# Sequential mutation of a three-helix minibinder against glycerol-3-phosphate cytidylyltransferase

The target was a bacterial glycerol-3-phosphate cytidylyltransferase, the enzyme that makes CDP-glycerol from CTP and glycerol-3-phosphate. The binder was a 69-residue minibinder built from three helices. Both sequences are numbered from their first residue.

Target sequence: MKKYKVGYTAGGFDLFHVGHLNLLERCKQMCDYLIVGVCDDDYVKNIKHKEPVFKEDERVRILNALKCVDRAELVNFEITDDKMFALKKFHFDVLFSGDDWKGSERYNKTEADFSKVGVSIEYLPYTKGISSTDIKKKI

Starting design: MSLIERFAEALEAYLRNVRSPEAQEAYDEAFDDVLAYVESVSDEAEKERIYAQVREARKRVQARLEREQ

The two are predicted to dock like this:
Amino acid sequence: MKKYKVGYTAGGFDLFHVGHLNLLERCKQMCDYLIVGVCDDDYVKNIKHKEPVFKEDERVRILNALKCVDRAELVNFEITDDKMFALKKFHFDVLFSGDDWKGSERYNKTEADFSKVGVSIEYLPYTKGISSTDIKKKI
Amino acid sequence: MSLIERFAEALEAYLRNVRSPEAQEAYDEAFDDVLAYVESVSDEAEKERIYAQVREARKRVQARLEREQ
């Protein structure tokens, strides 16, 4: 058994690229079963303030084709915004998050809530030098 | 069976078969029951005792699963 049995991470995963894949593979190295929440189109548009290039069902379909992803599902604002709702929906042992959120008040609260029930947060770095902006420059 | 014993049993069944809809549902119910109990309690010491039992049950289940690999 890897460090965790069930892991969870969430993101938009639009314009899927090797940076996304590196992150998901790092997650899968630490858990036996990886669940990925794919932010729906409304969240991307209204909270991240971006027009998605690929529709939400296309983004989910791409993730479900990856060997490192055991299950990918759409998640709405409520599941994305409140990690306790994600925990109750997906029953994970670990939440994987980008390391730019480490130490924030929001994630300190999430760490406190999760620690009460024995659930961990792992902070992972993003791959540098690849982004949707970089991809758009080349097409 | 006590609240924590139901949680531990359901958690172990779920972690042994994460794709089972039946195991997922049983664990969801057992976990919800624990959280509902904690929410109904006003005594912070009692909440902490329940949380500690949940953490210990999770550790024991995970250790048991690791020994079987």

All structures and outcomes here were computed: a structure prediction model's view of the interface, not a laboratory assay, decided how each variant was judged.

In the starting model, helix 1 and the loop after it lay near the target's Lys5, Tyr33 and His91. Tyr14 of the binder hydrogen-bonded to the backbone of His91, Leu15 lay against Lys5, and Arg19 paired with Asp70. On helix 2, Tyr27 and Asp28 met His91, Phe31 covered Leu87 and Val117, and Leu35 rested on Lys88. Helix 3 ran along the segment from Lys116 to Gly118, where Tyr51, Val54, Arg55 and Arg58 made contact; Arg58 also formed a salt bridge with Asp93. At the binder's C-terminus, Gln69 reached the target's Met1.

Each trial altered the best design so far, the incumbent, and a variant replaced it only if it was predicted to bind better.

## 1. Trial 1: Gln24Glu

The mutation Gln24Glu fell on helix 2 of the binder, where the glutamine only grazed the target's Arg71 and His91. The variant was predicted to bind better than the starting design and became the incumbent. Glu24 formed a salt bridge with Arg71 and both hydrogen-bonded to and packed against His91, while the binder's Asp28 gained a hydrogen bond to His91. The likely reason is charge: a carboxylate suits a neighboring arginine better than a neutral amide does.

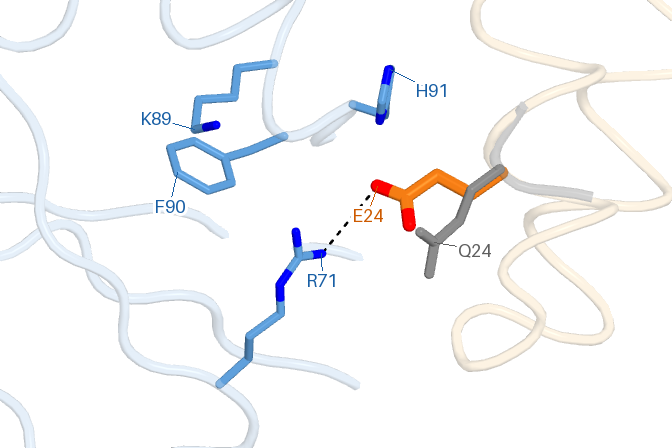
Close-up of Gln24Glu, with the old side chain in gray, the new one in orange and target residues Arg71, Lys89, Phe90 and His91 in blue. Here and below, any dashes link polar atoms that lie close in one sampled model; only those that persist from model to model count as bonds in the text.

## 2. Trial 2: Leu65Pro and Gln69Asp

Two mutations were made near the end of the binder. Leu65, on helix 3, had only marginal contact with the target's Met1; Gln69, in the terminal loop, packed against the same methionine. The double mutant was a much poorer predicted binder, and the incumbent stayed. Pro65 still only brushed Met1, and Asp69 kept no steady contact with the target. Proline tends to disrupt helices, which may have contributed, but the pair cannot be separated.

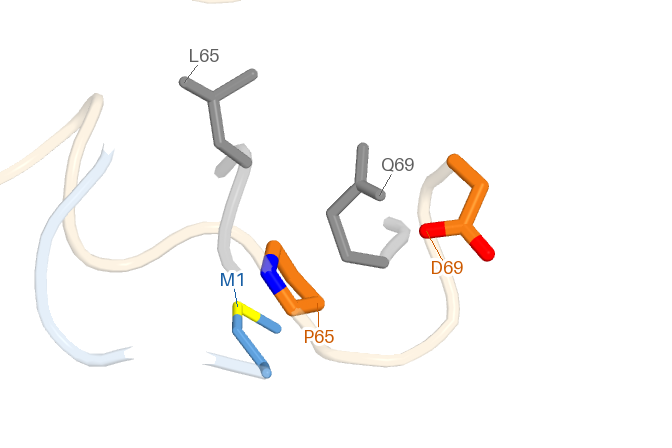
Close-up of Leu65Pro and Gln69Asp, with the old binder laid onto the new pose and target residue Met1 drawn.

## 3. Trial 3: Leu15Val and Arg19Asn

Leu15, on helix 1, packed against the target's Lys5. Arg19, in the following loop, lay on Tyr33 and formed a salt bridge with Asp70. With both residues replaced, predicted binding was far weaker, so neither mutation was kept. Val15 still met Lys5, but Asn19 offered only a hydrogen bond to Tyr33. Nearby, Tyr14 exchanged its bond to the backbone of His91 for one to the backbone of Phe90, and both Tyr14 and Val18 lost their packing on Val6. Asparagine carries no charge to pair with Asp70, a plausible part of the loss, though Leu15Val may also have mattered.

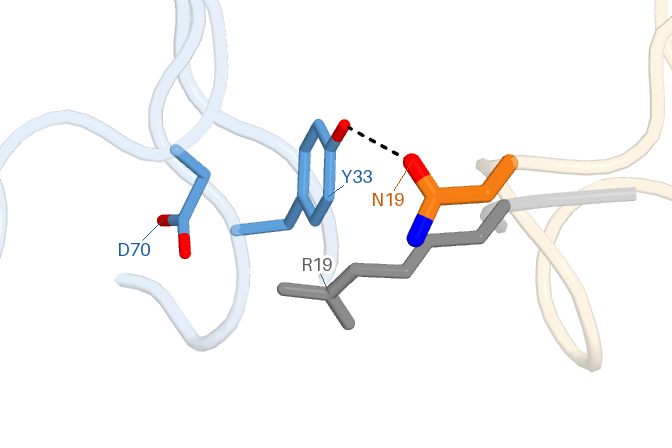
Close-up of Arg19Asn, with target residues Tyr33 and Asp70 drawn.

## 4. Trial 4: Leu65Asp

Position 65 was changed again, this time alone. The incumbent's leucine made only slight contact with the target's Met1. The aspartate variant ranked much lower and was set aside. This happened even though Asp65 formed a new salt bridge with the target's Lys5; elsewhere, Tyr14 lost its hydrogen bond to the backbone of His91. The contacts do not readily explain so large a drop. One possibility is that the nonpolar leucine mattered more to the binder's own packing than to the target.

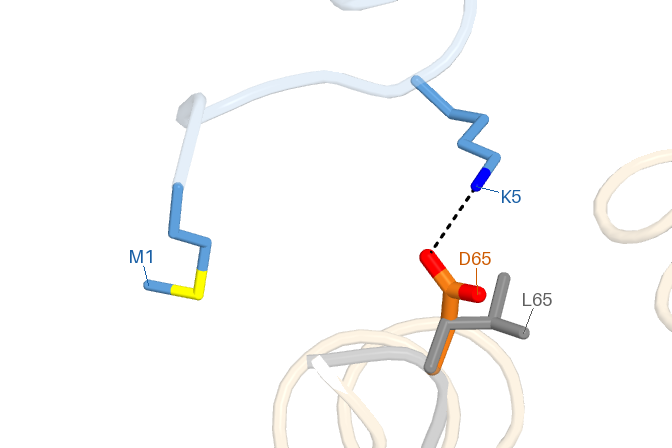
Close-up of Leu65Asp, with target residues Met1 and Lys5 drawn.

## 5. Trial 5: Tyr51Glu and Gln69Glu

Tyr51, on helix 3, packed against the target's Lys116 and Val117, while Gln69 rested on Met1. Replacing both with glutamate was predicted to make binding much worse, and the incumbent was retained. Glu51 lay against Ser115 and Lys116 but no longer covered Val117. Glu69 gained a salt bridge with Lys5, yet sat close to the like charge of the target's Asp32. Arg55 also lost its hydrogen bond to the backbone of Lys116. The loss of an aromatic ring beside nonpolar Val117 may have hurt, but the effect cannot be assigned to one mutation.

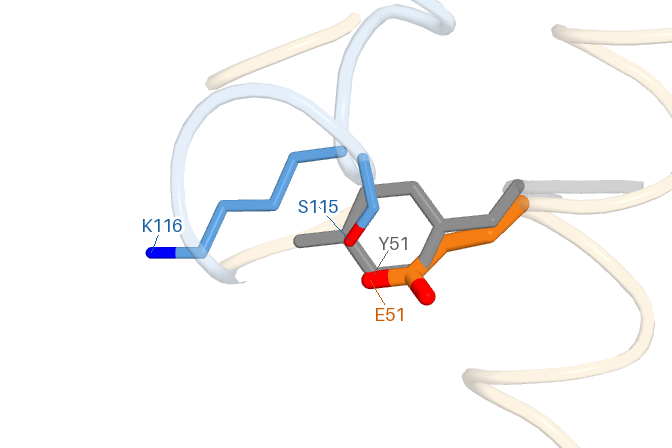
Close-up of Tyr51Glu, with the old binder laid onto the new pose and target residues Ser115 and Lys116 drawn.

## 6. Trial 6: Phe31Met and Gln62Arg

Phe31, on helix 2, packed against Leu87 and Val117 of the target. Gln62, on helix 3, had only faint contact with Met1, Lys3 and Asp93. The combined variant was predicted to bind worse, and the incumbent remained in place. Met31 was left with a slight touch on Val117. Arg62, by contrast, gained ground, packing on Met1 and Lys3 and hydrogen-bonding to the backbone of Lys3. A thinner nonpolar contact at position 31 may have outweighed that gain, although neither mutation was tested alone.

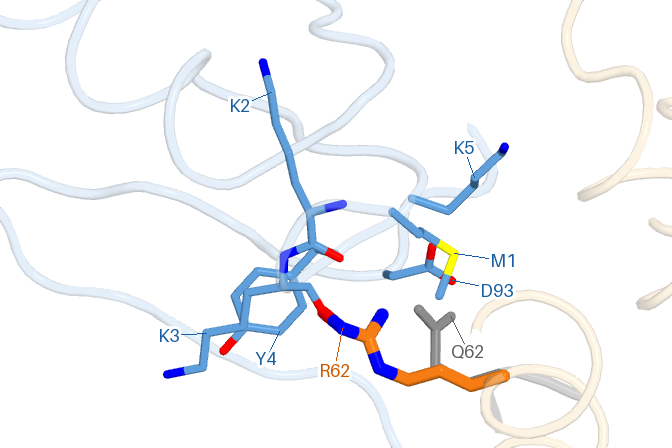
Close-up of Gln62Arg, with target residues Met1, Lys2, Lys3, Tyr4, Lys5 and Asp93 drawn.

## 7. Trial 7: Asp32Ala

The binder's Asp32, on helix 2, had no steady contact with the target. Its replacement by alanine left predicted binding essentially unchanged, and the incumbent was kept. Ala32 likewise made no steady contact, though Tyr14 lost its hydrogen bond to the backbone of His91. The neutral result probably reflects a side chain that lay away from the target.

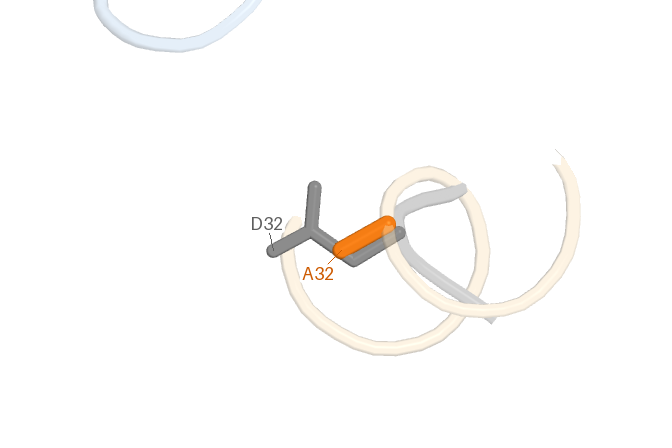
Close-up of Asp32Ala, where no target residue is close enough to be drawn.

## 8. Trial 8: Tyr51Gln and Arg58Gln

Both mutations lay on helix 3. Tyr51 packed against the target's Lys116 and Val117; Arg58 formed a salt bridge with Asp93, hydrogen-bonded to the backbone of Val117 and lay on Gly118. The double mutant was a far poorer predicted binder and was not carried forward. The model did not place it reliably, so no new contacts can be described. Glutamine supplies neither the ring of tyrosine nor the positive charge of arginine, which could account for the loss, but the two effects remain mixed.

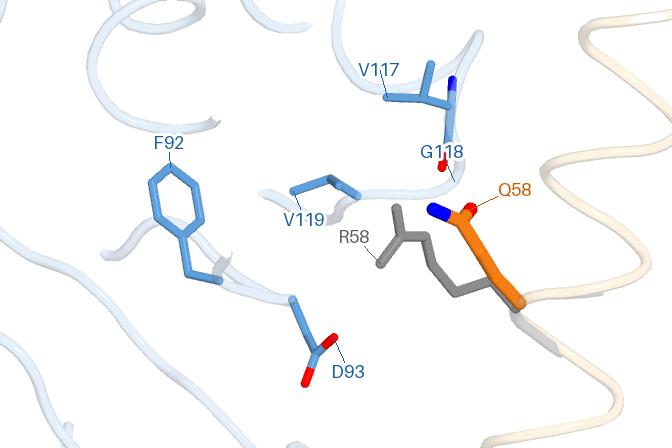
Close-up of Arg58Gln, with the variant laid onto the earlier design's pose and target residues Phe92, Asp93, Val117, Gly118 and Val119 drawn.

## 9. Trial 9: Asp28Pro

Asp28, on helix 2, hydrogen-bonded to the target's His91 and packed against it. Substituting proline was expected to hurt binding badly, and the incumbent stood. Pro28 still lay against His91 but without the hydrogen bond. The losses also reached helix 1 and its loop: Tyr14 gave up its bond to the backbone of His91, Val18 its packing on Val6, and Arg19 its salt bridge with Asp70. Proline lacks a polar side chain and fits poorly within a helix, so either property may be responsible.

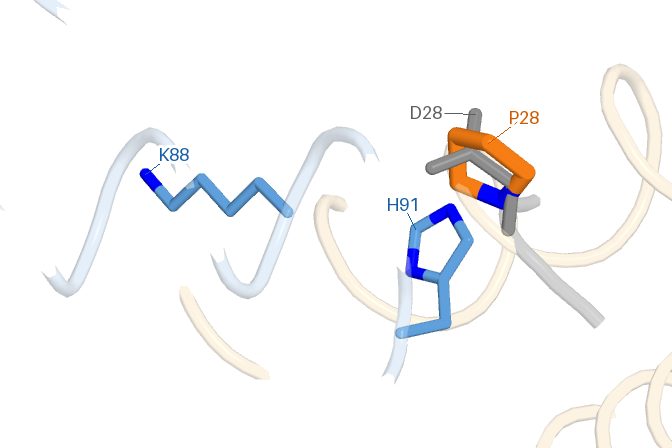
Close-up of Asp28Pro, with target residues Lys88 and His91 drawn.

## 10. Trial 10: Glu24Ala

This trial returned to the glutamate introduced in Trial 1, which held a salt bridge with the target's Arg71 and contacted His91 by hydrogen bonding and packing. Cutting it back to alanine made predicted binding much weaker, so Glu24 was retained. The variant had no dependable placement on the target, and its new contacts are unknown. Alanine can offer neither charge nor hydrogen bond from its side chain, which fits the earlier preference for glutamate over glutamine.

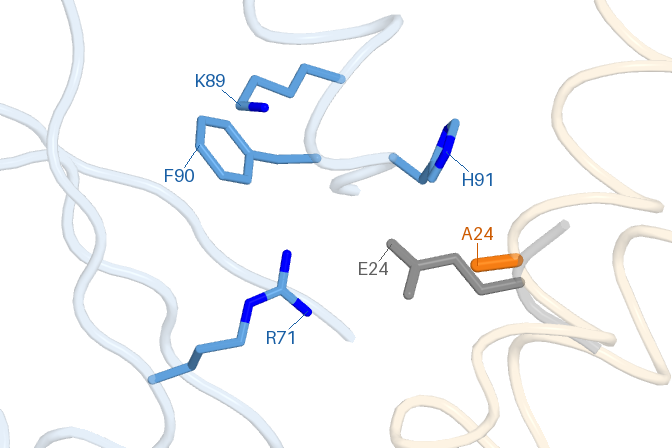
Close-up of Glu24Ala, with target residues Arg71, Lys89, Phe90 and His91 drawn.

## 11. Trial 11: Leu15Tyr and Leu35Gln

Leu15 packed against the target's Lys5, and Leu35, on helix 2, rested on Lys88. Together, the two mutations ranked lower than the incumbent and were dropped. Tyr15 seemed well engaged: it packed on Lys5 and Asp93, hydrogen-bonded to Asp93, and bonded to Lys5 through its own backbone. Gln35, however, barely reached Val117. Gln62 gained packing on Met1, while Tyr14 lost its bond to the backbone of His91, Val18 its contact with Val6, and Phe31 its contact with Leu87. The weaker contact at position 35 may have contributed, but the cause is unresolved.

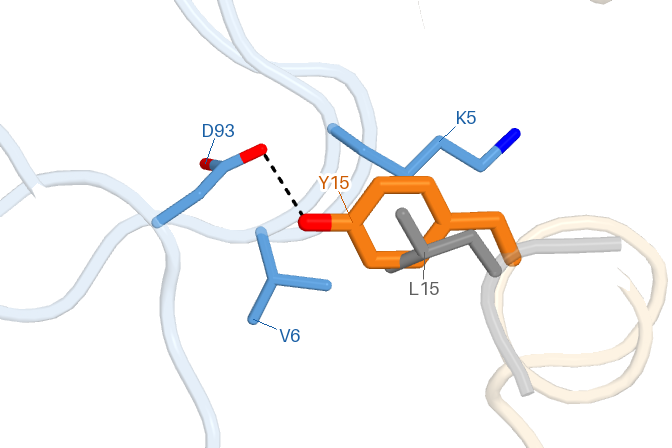
Close-up of Leu15Tyr, with target residues Lys5, Val6 and Asp93 drawn.

## 12. Trial 12: Phe7Tyr and Tyr27Leu

Phe7, on helix 1, had no steady contact with the target, whereas Tyr27, on helix 2, packed against His91. The double mutant was predicted to bind better, and both mutations entered the incumbent. Tyr7 still made no steady contact, and Leu27 continued to pack on His91. Around them, Phe31 gained packing on His91, Gln62 a hydrogen bond to Asp93, and Tyr14 a bond to the backbone of Phe90 in place of that of His91. Tyr14 and Val18 lost their contacts with Val6. These mixed changes do not show which mutation helped, or why.

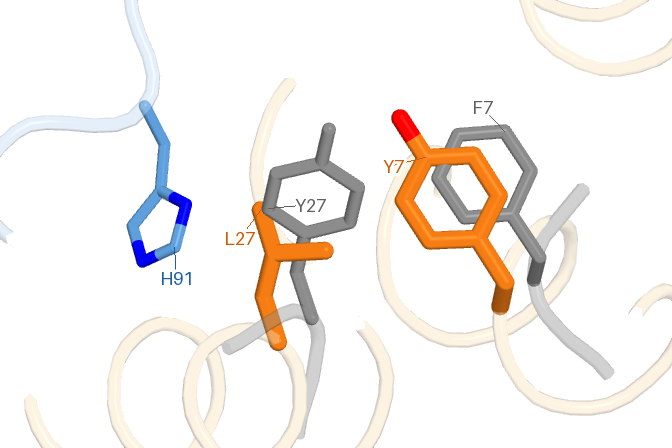
Close-up of Tyr27Leu and Phe7Tyr, with target residue His91 drawn.

## 13. Trial 13: Leu27Phe and Val54Trp

The newly introduced Leu27 packed against the target's His91, and Val54, on helix 3, lay against Val117. Enlarging both side chains gave a much poorer predicted binder, and the incumbent was left unchanged. No trustworthy arrangement emerged from which to read new contacts. Tryptophan is far bulkier than valine and may not have fitted at position 54; at position 27, the earlier tyrosine had been accommodated. The trial does not separate the two.

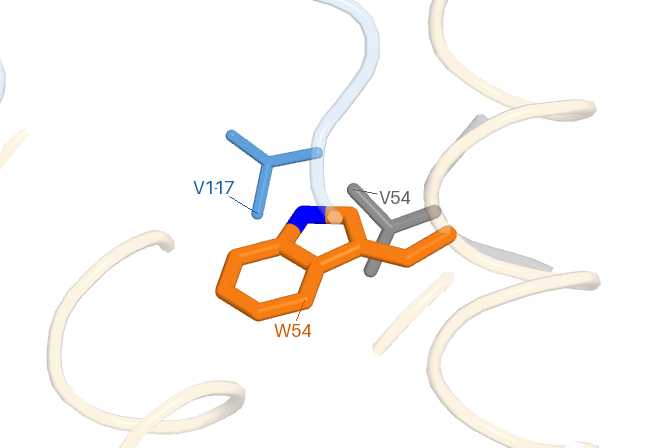
Close-up of Val54Trp, with target residue Val117 drawn.

## 14. Trial 14: Leu15Gln and Val18Pro

Leu15 packed on the target's Lys5, and Val18, in the loop after helix 1, on Tyr33. This pair ranked higher than the incumbent, and both mutations were carried forward. Gln15 kept the contact with Lys5 and added a hydrogen bond to Asp93, while Pro18 still lay on Tyr33. Arg19 gained a hydrogen bond to the backbone of Asp70; Gln62 gained packing on Met1 but lost its bond to Asp93. A polar side chain at position 15 plausibly suits these charged neighbors, though the contribution of Pro18 is not isolated.

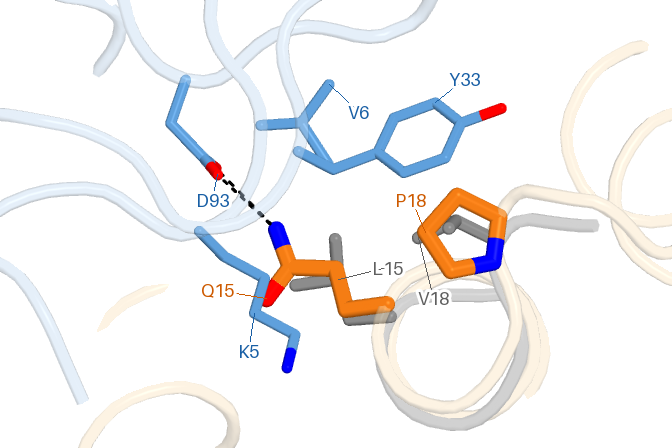
Close-up of Leu15Gln and Val18Pro, with target residues Lys5, Val6, Tyr33 and Asp93 drawn.

## 15. Trial 15: Arg58Val

Arg58 was now changed alone. In the incumbent it paired with the target's Asp93, hydrogen-bonded to the backbone of Val117 and packed on Gly118. Valine at this position was predicted to bind worse, and the arginine was kept. Val58 only skimmed Val117 and Gly118, while Arg55 lost its packing on Gly118 and Gln62 its packing on Met1. The simplest explanation is that an uncharged side chain could not replace the salt bridge to Asp93.

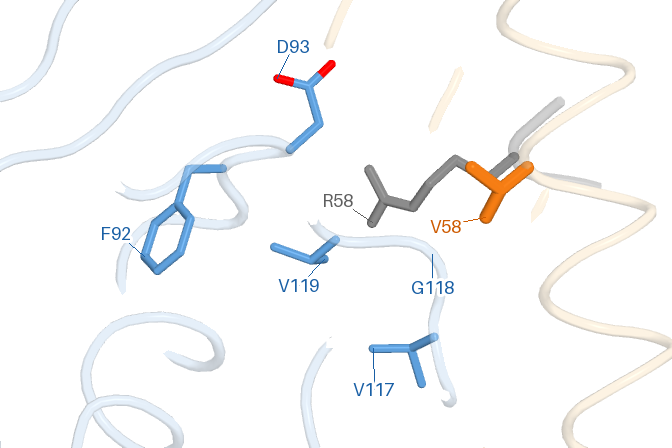
Close-up of Arg58Val, with target residues Phe92, Asp93, Val117, Gly118 and Val119 drawn.

## 16. Trial 16: Arg55Glu and Glu66Trp

Arg55, on helix 3, hydrogen-bonded to the backbone of Lys116 and packed along Lys116, Val117 and Gly118. Glu66, farther down the helix, lay against Met1. Changing both made predicted binding far weaker, and the incumbent was retained. Glu55 kept only its packing on Gly118, whereas Trp66 still covered Met1. Gln62 regained a hydrogen bond to Asp93 but lost its contact with Met1, and Phe31 lost Leu87. The shorter glutamate may have been unable to maintain arginine's broad contact, though Glu66Trp could also have contributed.

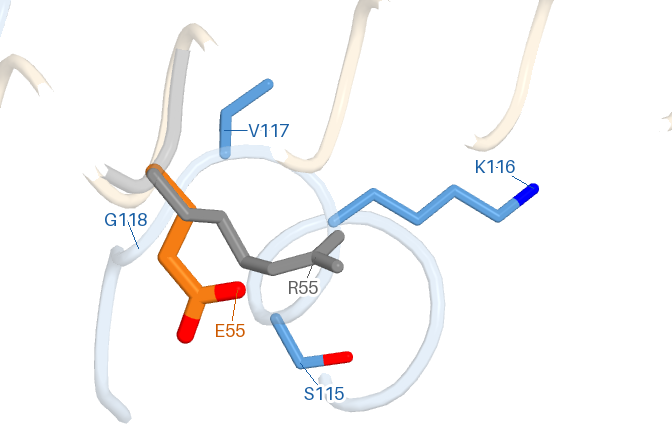
Close-up of Arg55Glu, with target residues Ser115, Lys116, Val117 and Gly118 drawn.

## The final design

The best design overall was the incumbent from Trial 14, which combined Phe7Tyr, Leu15Gln, Val18Pro, Gln24Glu and Tyr27Leu. It was a much better predicted binder than the starting design, with a confidently modelled interface.

Final design: MSLIERYAEALEAYQRNPRSPEAEEALDEAFDDVLAYVESVSDEAEKERIYAQVREARKRVQARLEREQ

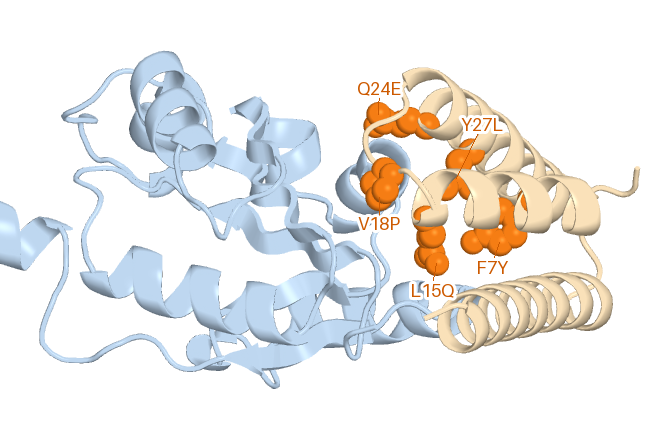
The whole final complex, with the target in pale blue, the binder in pale orange and the side chains that differ from the start as orange spheres.

## What this target wants from a binder

The predictions favor charge matched to charge. The clearest case is position 24, where glutamate facing the target's Arg71 outranked both glutamine and alanine. Arginine at position 58, opposite Asp93, is similarly supported by the valine variant tested alone. Arg19, near Asp70, and Arg55, along Lys116 to Gly118, also appear worth keeping, but they were tested only in pairs.

Around His91, the predictions favor Asp28 over proline and accept leucine at position 27. Nonpolar or aromatic side chains appear to suit the surface formed by Leu87, Lys88 and Val117: Phe31, Leu35, Tyr51 and Val54 all belonged to the best design, and the paired mutations that replaced them ranked lower. Near Lys5 and Asp93, glutamine at position 15 looks promising, with the reservation that it arrived together with Pro18.

Proline within the helices is best avoided, as is aspartate at position 65, whose new salt bridge did not rescue its predicted binding. Acidic replacements for Gln69 also fared poorly, although always beside another mutation. A new contact was therefore no guarantee of a better prediction; it had to come without disturbing the rest of the interface or, possibly, the binder's own fold.